The starting design was a 94-residue minibinder against a DUF309 domain-containing protein from Roseobacteraceae.

Target sequence: MGVLVPPHAHVPGLNARHPEDWFDHIKASATDETPVQLLHQTEAWQAGLSYFHGGYFWECHEVLEAVWMHAPDPSPERTFVQSMIQLANARLKVRMGKPNAARRLCAMVDDLLGQCGAAETILGLRLSDTSAWVEATRVQINMLDNA

Starting binder sequence: MDEELYKKYKEKFKGYMVVGDFIHLIAYEFFEKNLPIKEIVEEFRKEYDDSFEIESKSKKIQKELLEALEDLKEFIIENEKEFKKFIEKNKKLN

Binder helix 2 lay along the target's helices, with Met17 against target Trp68, Gln82 and Ile85, and with His24, Leu25 and Tyr28 covering the stretch from target Arg104 to Asp111. Binder Glu29 and Glu47 formed salt bridges with target Arg104, as binder Asp50 did with target Lys98. Binder helix 4 met target Trp58 and His61 and reached the loop carrying His10, Pro12 and Arg17.

All structures here were predicted, and every binding outcome was inferred from them without measurement. Each variant was compared with its parent, the best design up to that point.

## Variant 1: F52P

Relative to the starting design, F52P made a far better predicted binder. Binder Phe52, in helix 4, had rested against target Trp58, His61, Glu62 and Glu65. Proline kept His61 and met target Asn89 and Leu92, while neighbouring binder Glu53 lost its contacts with His61 and Asn89. The compact ring may have fitted better than a bulky aromatic beside acidic residues, or its rigid backbone may have helped position the helix. F52P was carried forward.

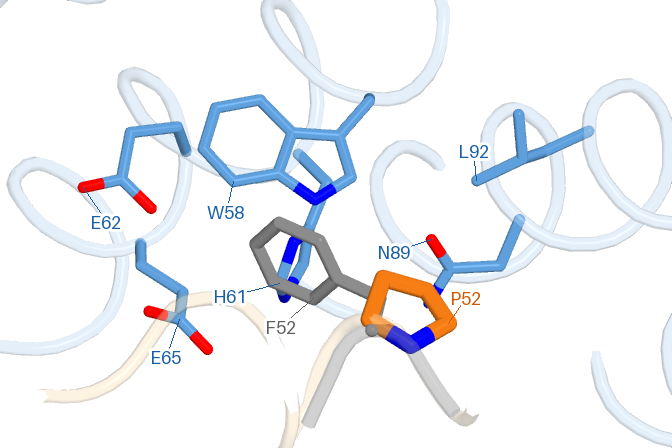
F52P, with the old side chain gray, the new one orange, and target Trp58, His61, Glu62, Glu65, Asn89 and Leu92 blue. Throughout, dashed lines are the polar contacts of just the one model drawn; the text counts only contacts that most of the models share.

## Variant 2: F44E

The predicted outcome for F44E, compared with the parent, was a large loss in binding. Binder Phe44, in helix 3, had leaned on target Arg104, and the variant could not be placed reliably on the target. Although glutamate can pair with arginine, this position probably needed a nonpolar side chain, with binder Glu29 and Glu47 already supplying negative charge nearby.

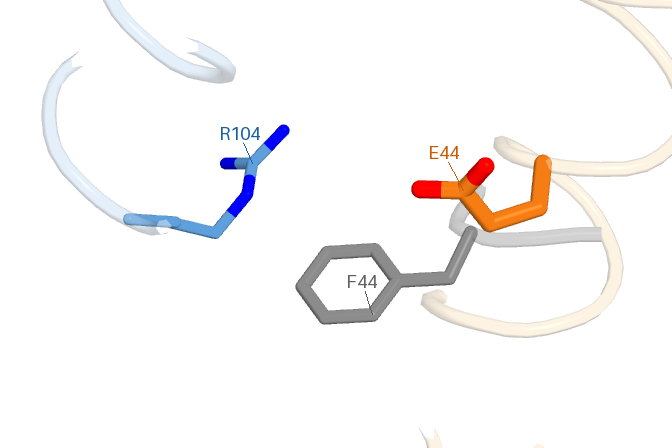
F44E laid onto the parent's pose, beside target Arg104.

## Variant 3: E55I

Introduced into the parent, E55I produced a large loss in modelled binding. Binder Glu55, in helix 4, had hydrogen-bonded to target His10 and Trp58, touched Pro12 and Arg17, and made a backbone hydrogen bond with Arg17. No dependable complex emerged with isoleucine. Its side chain cannot form hydrogen bonds, so the replacement probably removed an anchor on the target's loop.

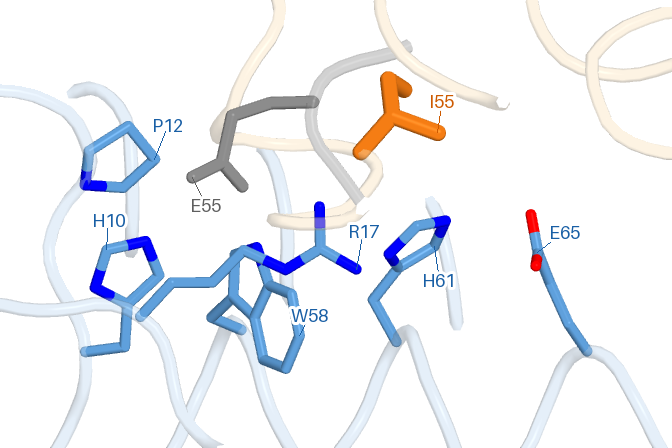
E55I laid onto the parent's pose, near target His10, Pro12, Arg17 and Trp58.

## Variant 4: D21R

The D21R replacement sharply reduced predicted affinity. Binder Asp21, in helix 2, had hydrogen-bonded to target Gln82 and Gln86. Arginine lay against target Gln86, Leu105 and Met108 but made neither bond, and the contacts of binder helix 4 also changed. A short carboxylate seemed better suited to the glutamine amides than a long, positive side chain.

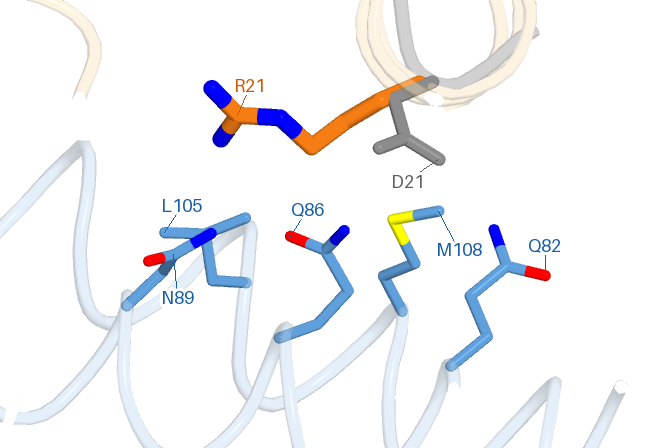
D21R among target Gln82, Gln86, Asn89, Leu105 and Met108.

## Variant 5: E53K

Relative to the parent, E53K made a far poorer predicted binder. Binder Glu53, in helix 4, had hydrogen-bonded to target Gln86, whereas the lysine variant had no convincing placement. A positive charge may have been poorly tolerated here, though the lost bond alone did not establish the cause.

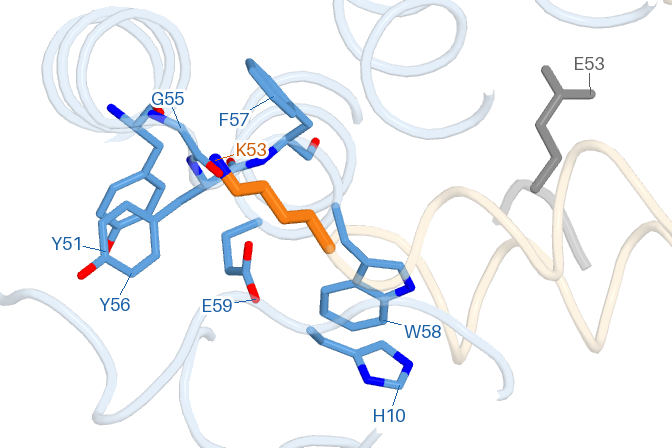
E53K laid onto the parent's pose, with target His10, Tyr51, Trp58 and Glu59 among the residues drawn.

## Variant 6: Y16D

Against the parent, the computed binding outcome for Y16D was a large loss. Binder Tyr16, in a loop, had only grazed target Trp68, yet with aspartate the binder's position became uncertain. So light a contact did not explain the result, and the ring may instead have supported the binder's own fold.

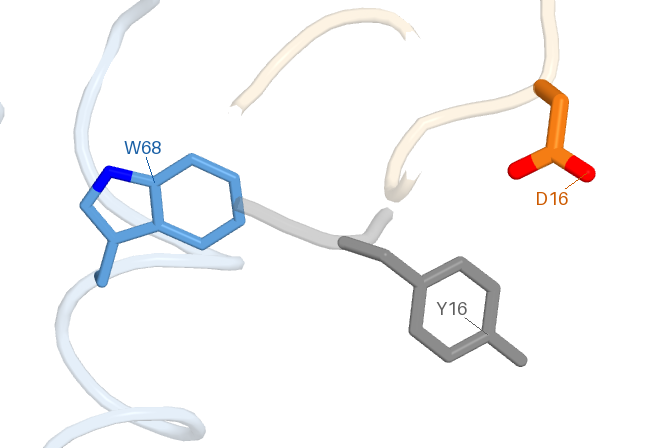
Y16D laid onto the parent's pose, beside target Trp68.

## Variant 7: Q62W

Placed in the parent, Q62W caused a steep drop in predicted binding. Binder Gln62, in helix 5, had just brushed target Arg17. Tryptophan found no lasting partner on the target, and the binder docked differently. Its bulk may have been incompatible with the original arrangement.

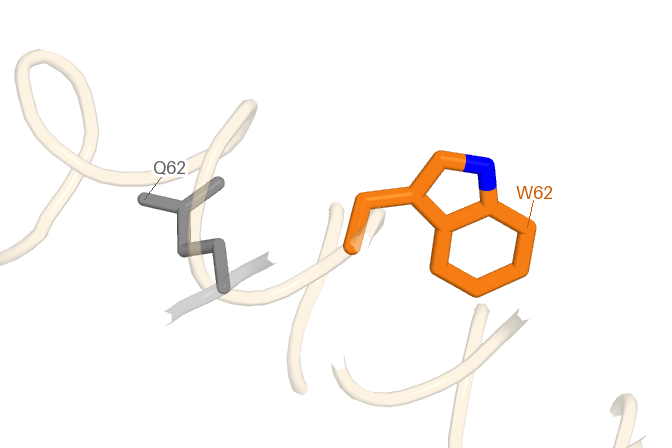
Q62W with the parent laid onto the new pose and no target residue close enough to draw.

## Variant 8: K57R

The K57R replacement was about neutral for predicted affinity. At this binder loop position, both residues formed a salt bridge with target Glu65 and a backbone hydrogen bond with target Arg17, suggesting that either positive side chain served. Binder helix 2 gave up some packing on target Arg104 and Asp111 without evident cost. Lys57 stayed.

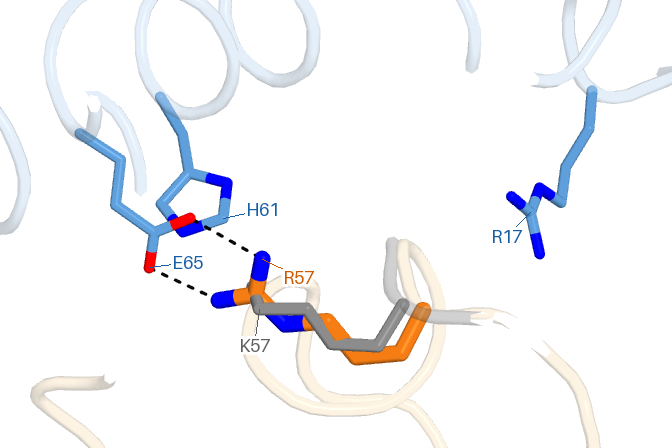
K57R near target Arg17, His61 and Glu65.

## Variant 9: F44I

Relative to the parent, F44I made a better predicted binder. Isoleucine kept the contact between binder helix 3 and target Arg104, and adjacent binder Glu43 now reached that arginine too. Taken with F44E, this suggested that the position needed a hydrophobic residue and that a smaller one let its neighbour settle closer. F44I joined F52P in the parent.

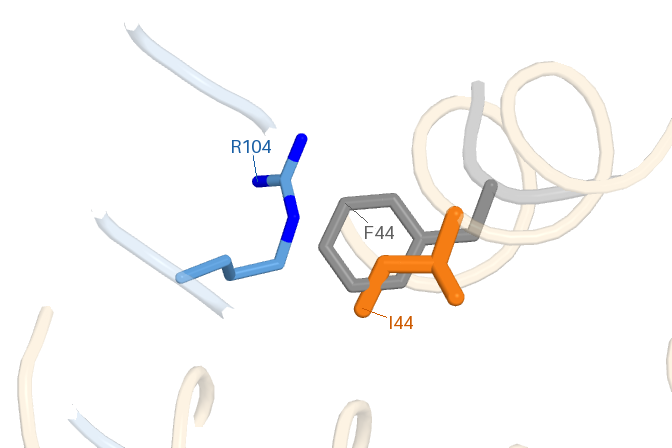
F44I beside target Arg104.

## Variant 10: H24N

The predicted outcome for H24N, compared with the parent, was a wash. Binder His24, in helix 2, had touched target Met108 and Leu112 and hydrogen-bonded to Asp111, while asparagine only skimmed Met108. Binder Tyr28 picked up a hydrogen bond to target Asp111 and contact with Met108, which may have compensated. His24 was retained.

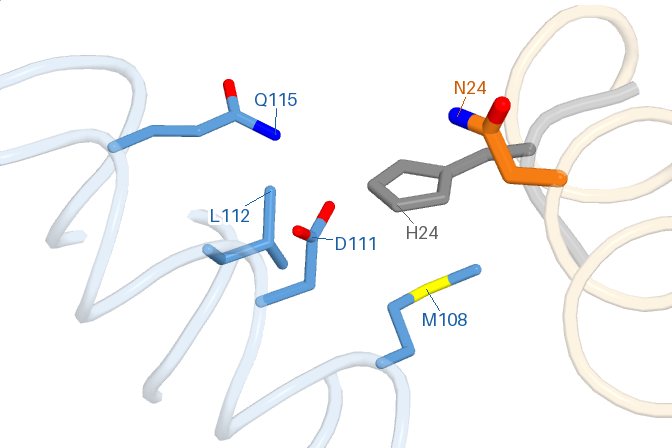
H24N near target Met108, Asp111, Leu112 and Gln115.

## Variant 11: L25F

Introduced into the parent, L25F produced a loss in computed binding. Both side chains reached from binder helix 2 to target Arg104, Leu105 and Met108. With phenylalanine, however, binder His24, Glu43 and Glu47 lost their packing against target Leu112, Arg104 and Ala101, respectively. The larger ring probably pushed the surrounding surfaces apart.

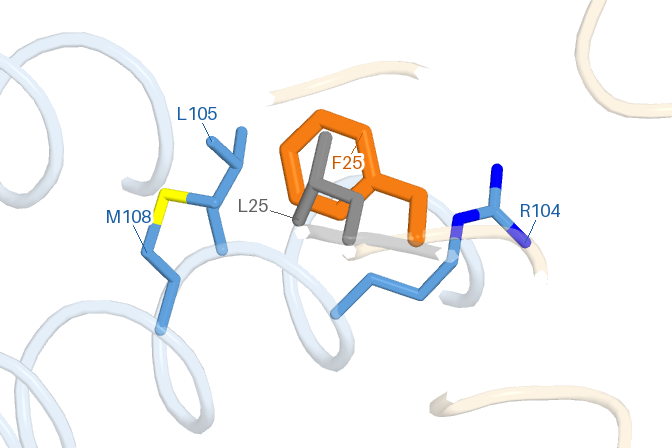
L25F against target Arg104, Leu105 and Met108.

## Variant 12: Y28L

The Y28L replacement enhanced predicted affinity. Binder Tyr28, in helix 2, had lain on target Ala107 and Asp111, and leucine kept Asp111 while trading Ala107 for Met108. A compact aliphatic side chain may have matched the methionine better, and leucine also favors helices. Y28L was carried forward with F52P and F44I.

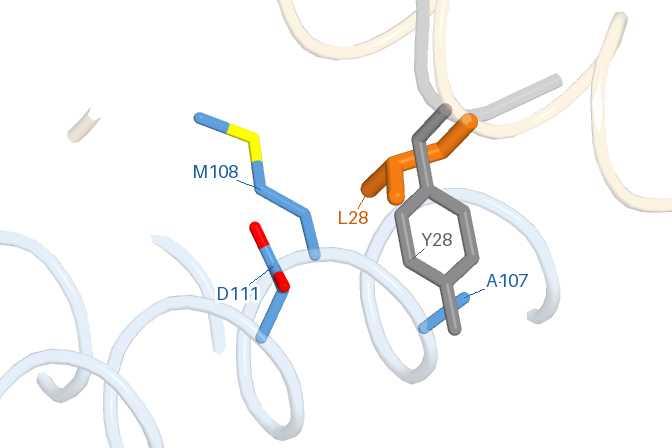
Y28L beside target Ala107, Met108 and Asp111.

## Variant 13: K57R

Relative to the updated parent, K57R made an equivalent predicted binder. Arginine preserved the binder loop's salt bridge with target Glu65 and added a backbone hydrogen bond with target Arg17 that this parent lacked. As in variant 8, the shared charge appeared to matter more than which residue carried it. The replacement was not kept.

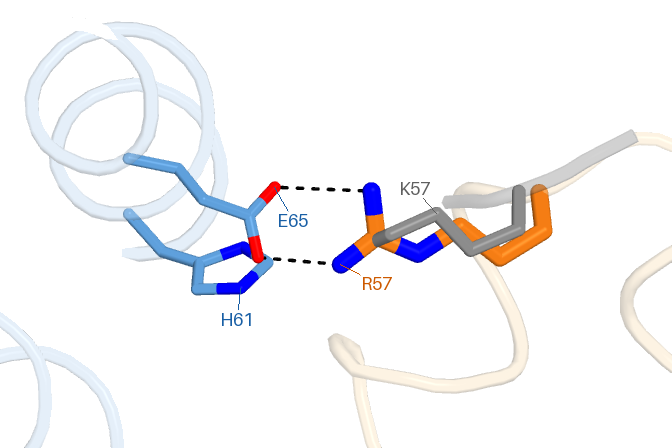
K57R near target His61 and Glu65.

## Variant 14: E53L

With the parent as the reference, the modelled binding outcome for E53L was essentially unchanged. Binder Glu53 now made only glancing contact with target His61, Glu65, Gln86 and Asn89, and leucine did likewise, also brushing Ile85. The acid therefore looked dispensable, pointing to the added positive charge as the likelier problem in E53K. Glu53 remained.

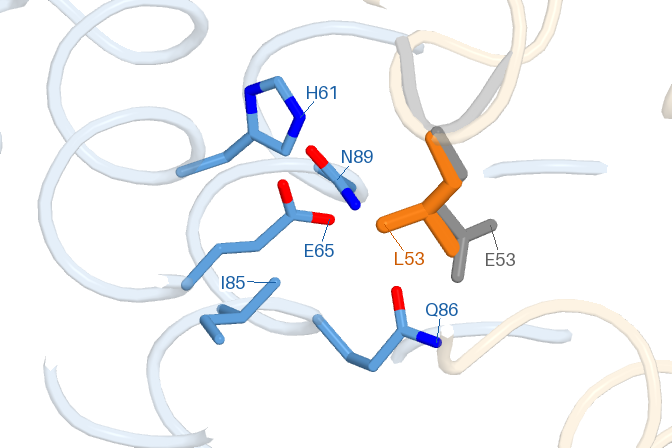
E53L among target His61, Glu65, Ile85, Gln86 and Asn89.

## Variant 15: D50W

Made in the parent, D50W produced a large loss in predicted binding. Binder Asp50, in helix 3, had formed salt bridges with target Lys93 and Lys98 and touched Met96. Tryptophan held no consistent contact, the binder shifted, and its Pro52 left target His61 and Asn89. Pairing with the lysines had probably kept this region in register.

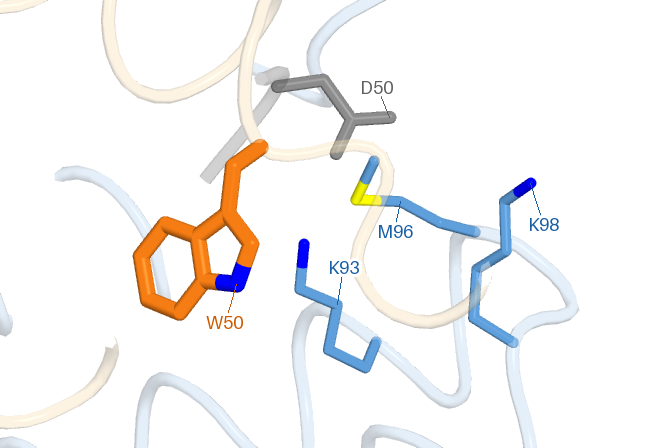
D50W near target Lys93, Met96 and Lys98.

## Variant 16: N94Q

The N94Q replacement left expected affinity about the same. At the binder's C terminus, the longer glutamine rested on target Gln115, which asparagine had scarcely reached. Elsewhere, binder Glu47 gained salt bridges with target Lys93 and Lys98, and target Asn89 exchanged contact with binder Pro52 for a hydrogen bond with binder Glu53. Why these additions brought no benefit was unclear, and Asn94 stayed.

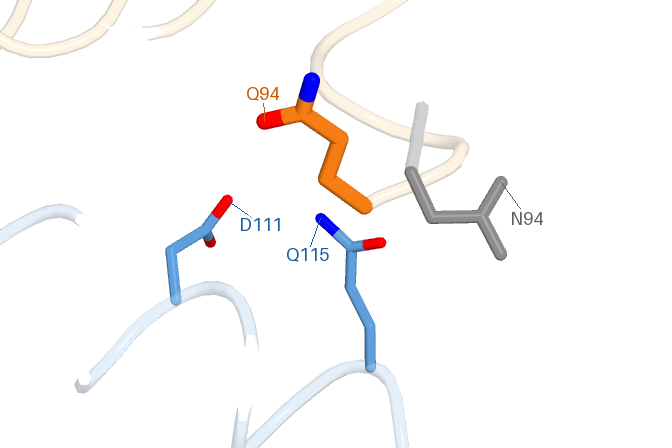
N94Q with the parent laid onto the new pose, near target Asp111 and Gln115.

## What the predictions favored

The best design combined Y28L/F44I/F52P. It had a confidently modelled interface and was predicted to bind far better than the starting design.

Final binder sequence: MDEELYKKYKEKFKGYMVVGDFIHLIALEFFEKNLPIKEIVEEIRKEYDDSPEIESKSKKIQKELLEALEDLKEFIIENEKEFKKFIEKNKKLN

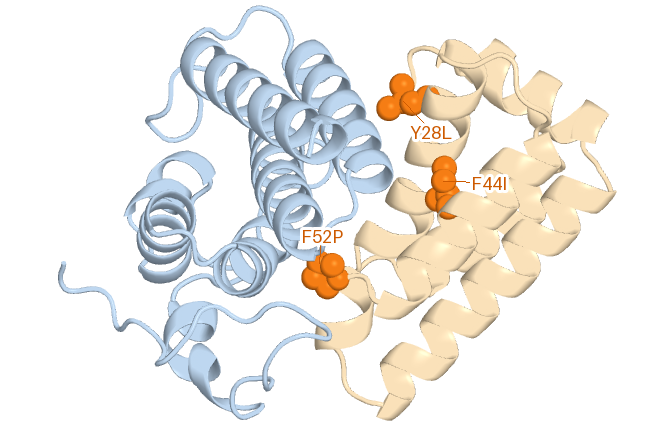
The final complex, with the target pale blue, the binder pale orange and the side chains that differ from the start as orange spheres.

The predictions favored compact nonpolar side chains at the binder's packing positions: Leu25, Leu28 and Ile44 along the target helix bearing Arg104 and Met108, and Pro52 against target His61, Asn89 and Leu92. An aromatic ring fared worse at each of these. Binder Met17 still sat against target Trp68 and Ile85 but was never varied.

They also favored acidic anchors on the binder: Asp21 for target Gln82 and Gln86, Asp50 for target Lys93 and Lys98, and Glu55 for target His10 and Trp58. Binder Glu29, Glu43 and Glu47, also unvaried, paired with target Arg104, while either lysine or arginine at binder position 57 suited target Glu65.

The binder tolerated asparagine at 24, leucine at 53 and glutamine at 94. The changes to avoid, by these predictions, were swapping an acidic anchor for a hydrophobic or positive residue, putting an acid at 16 or 44, reversing the charge at 53, and adding tryptophan's bulk at 62.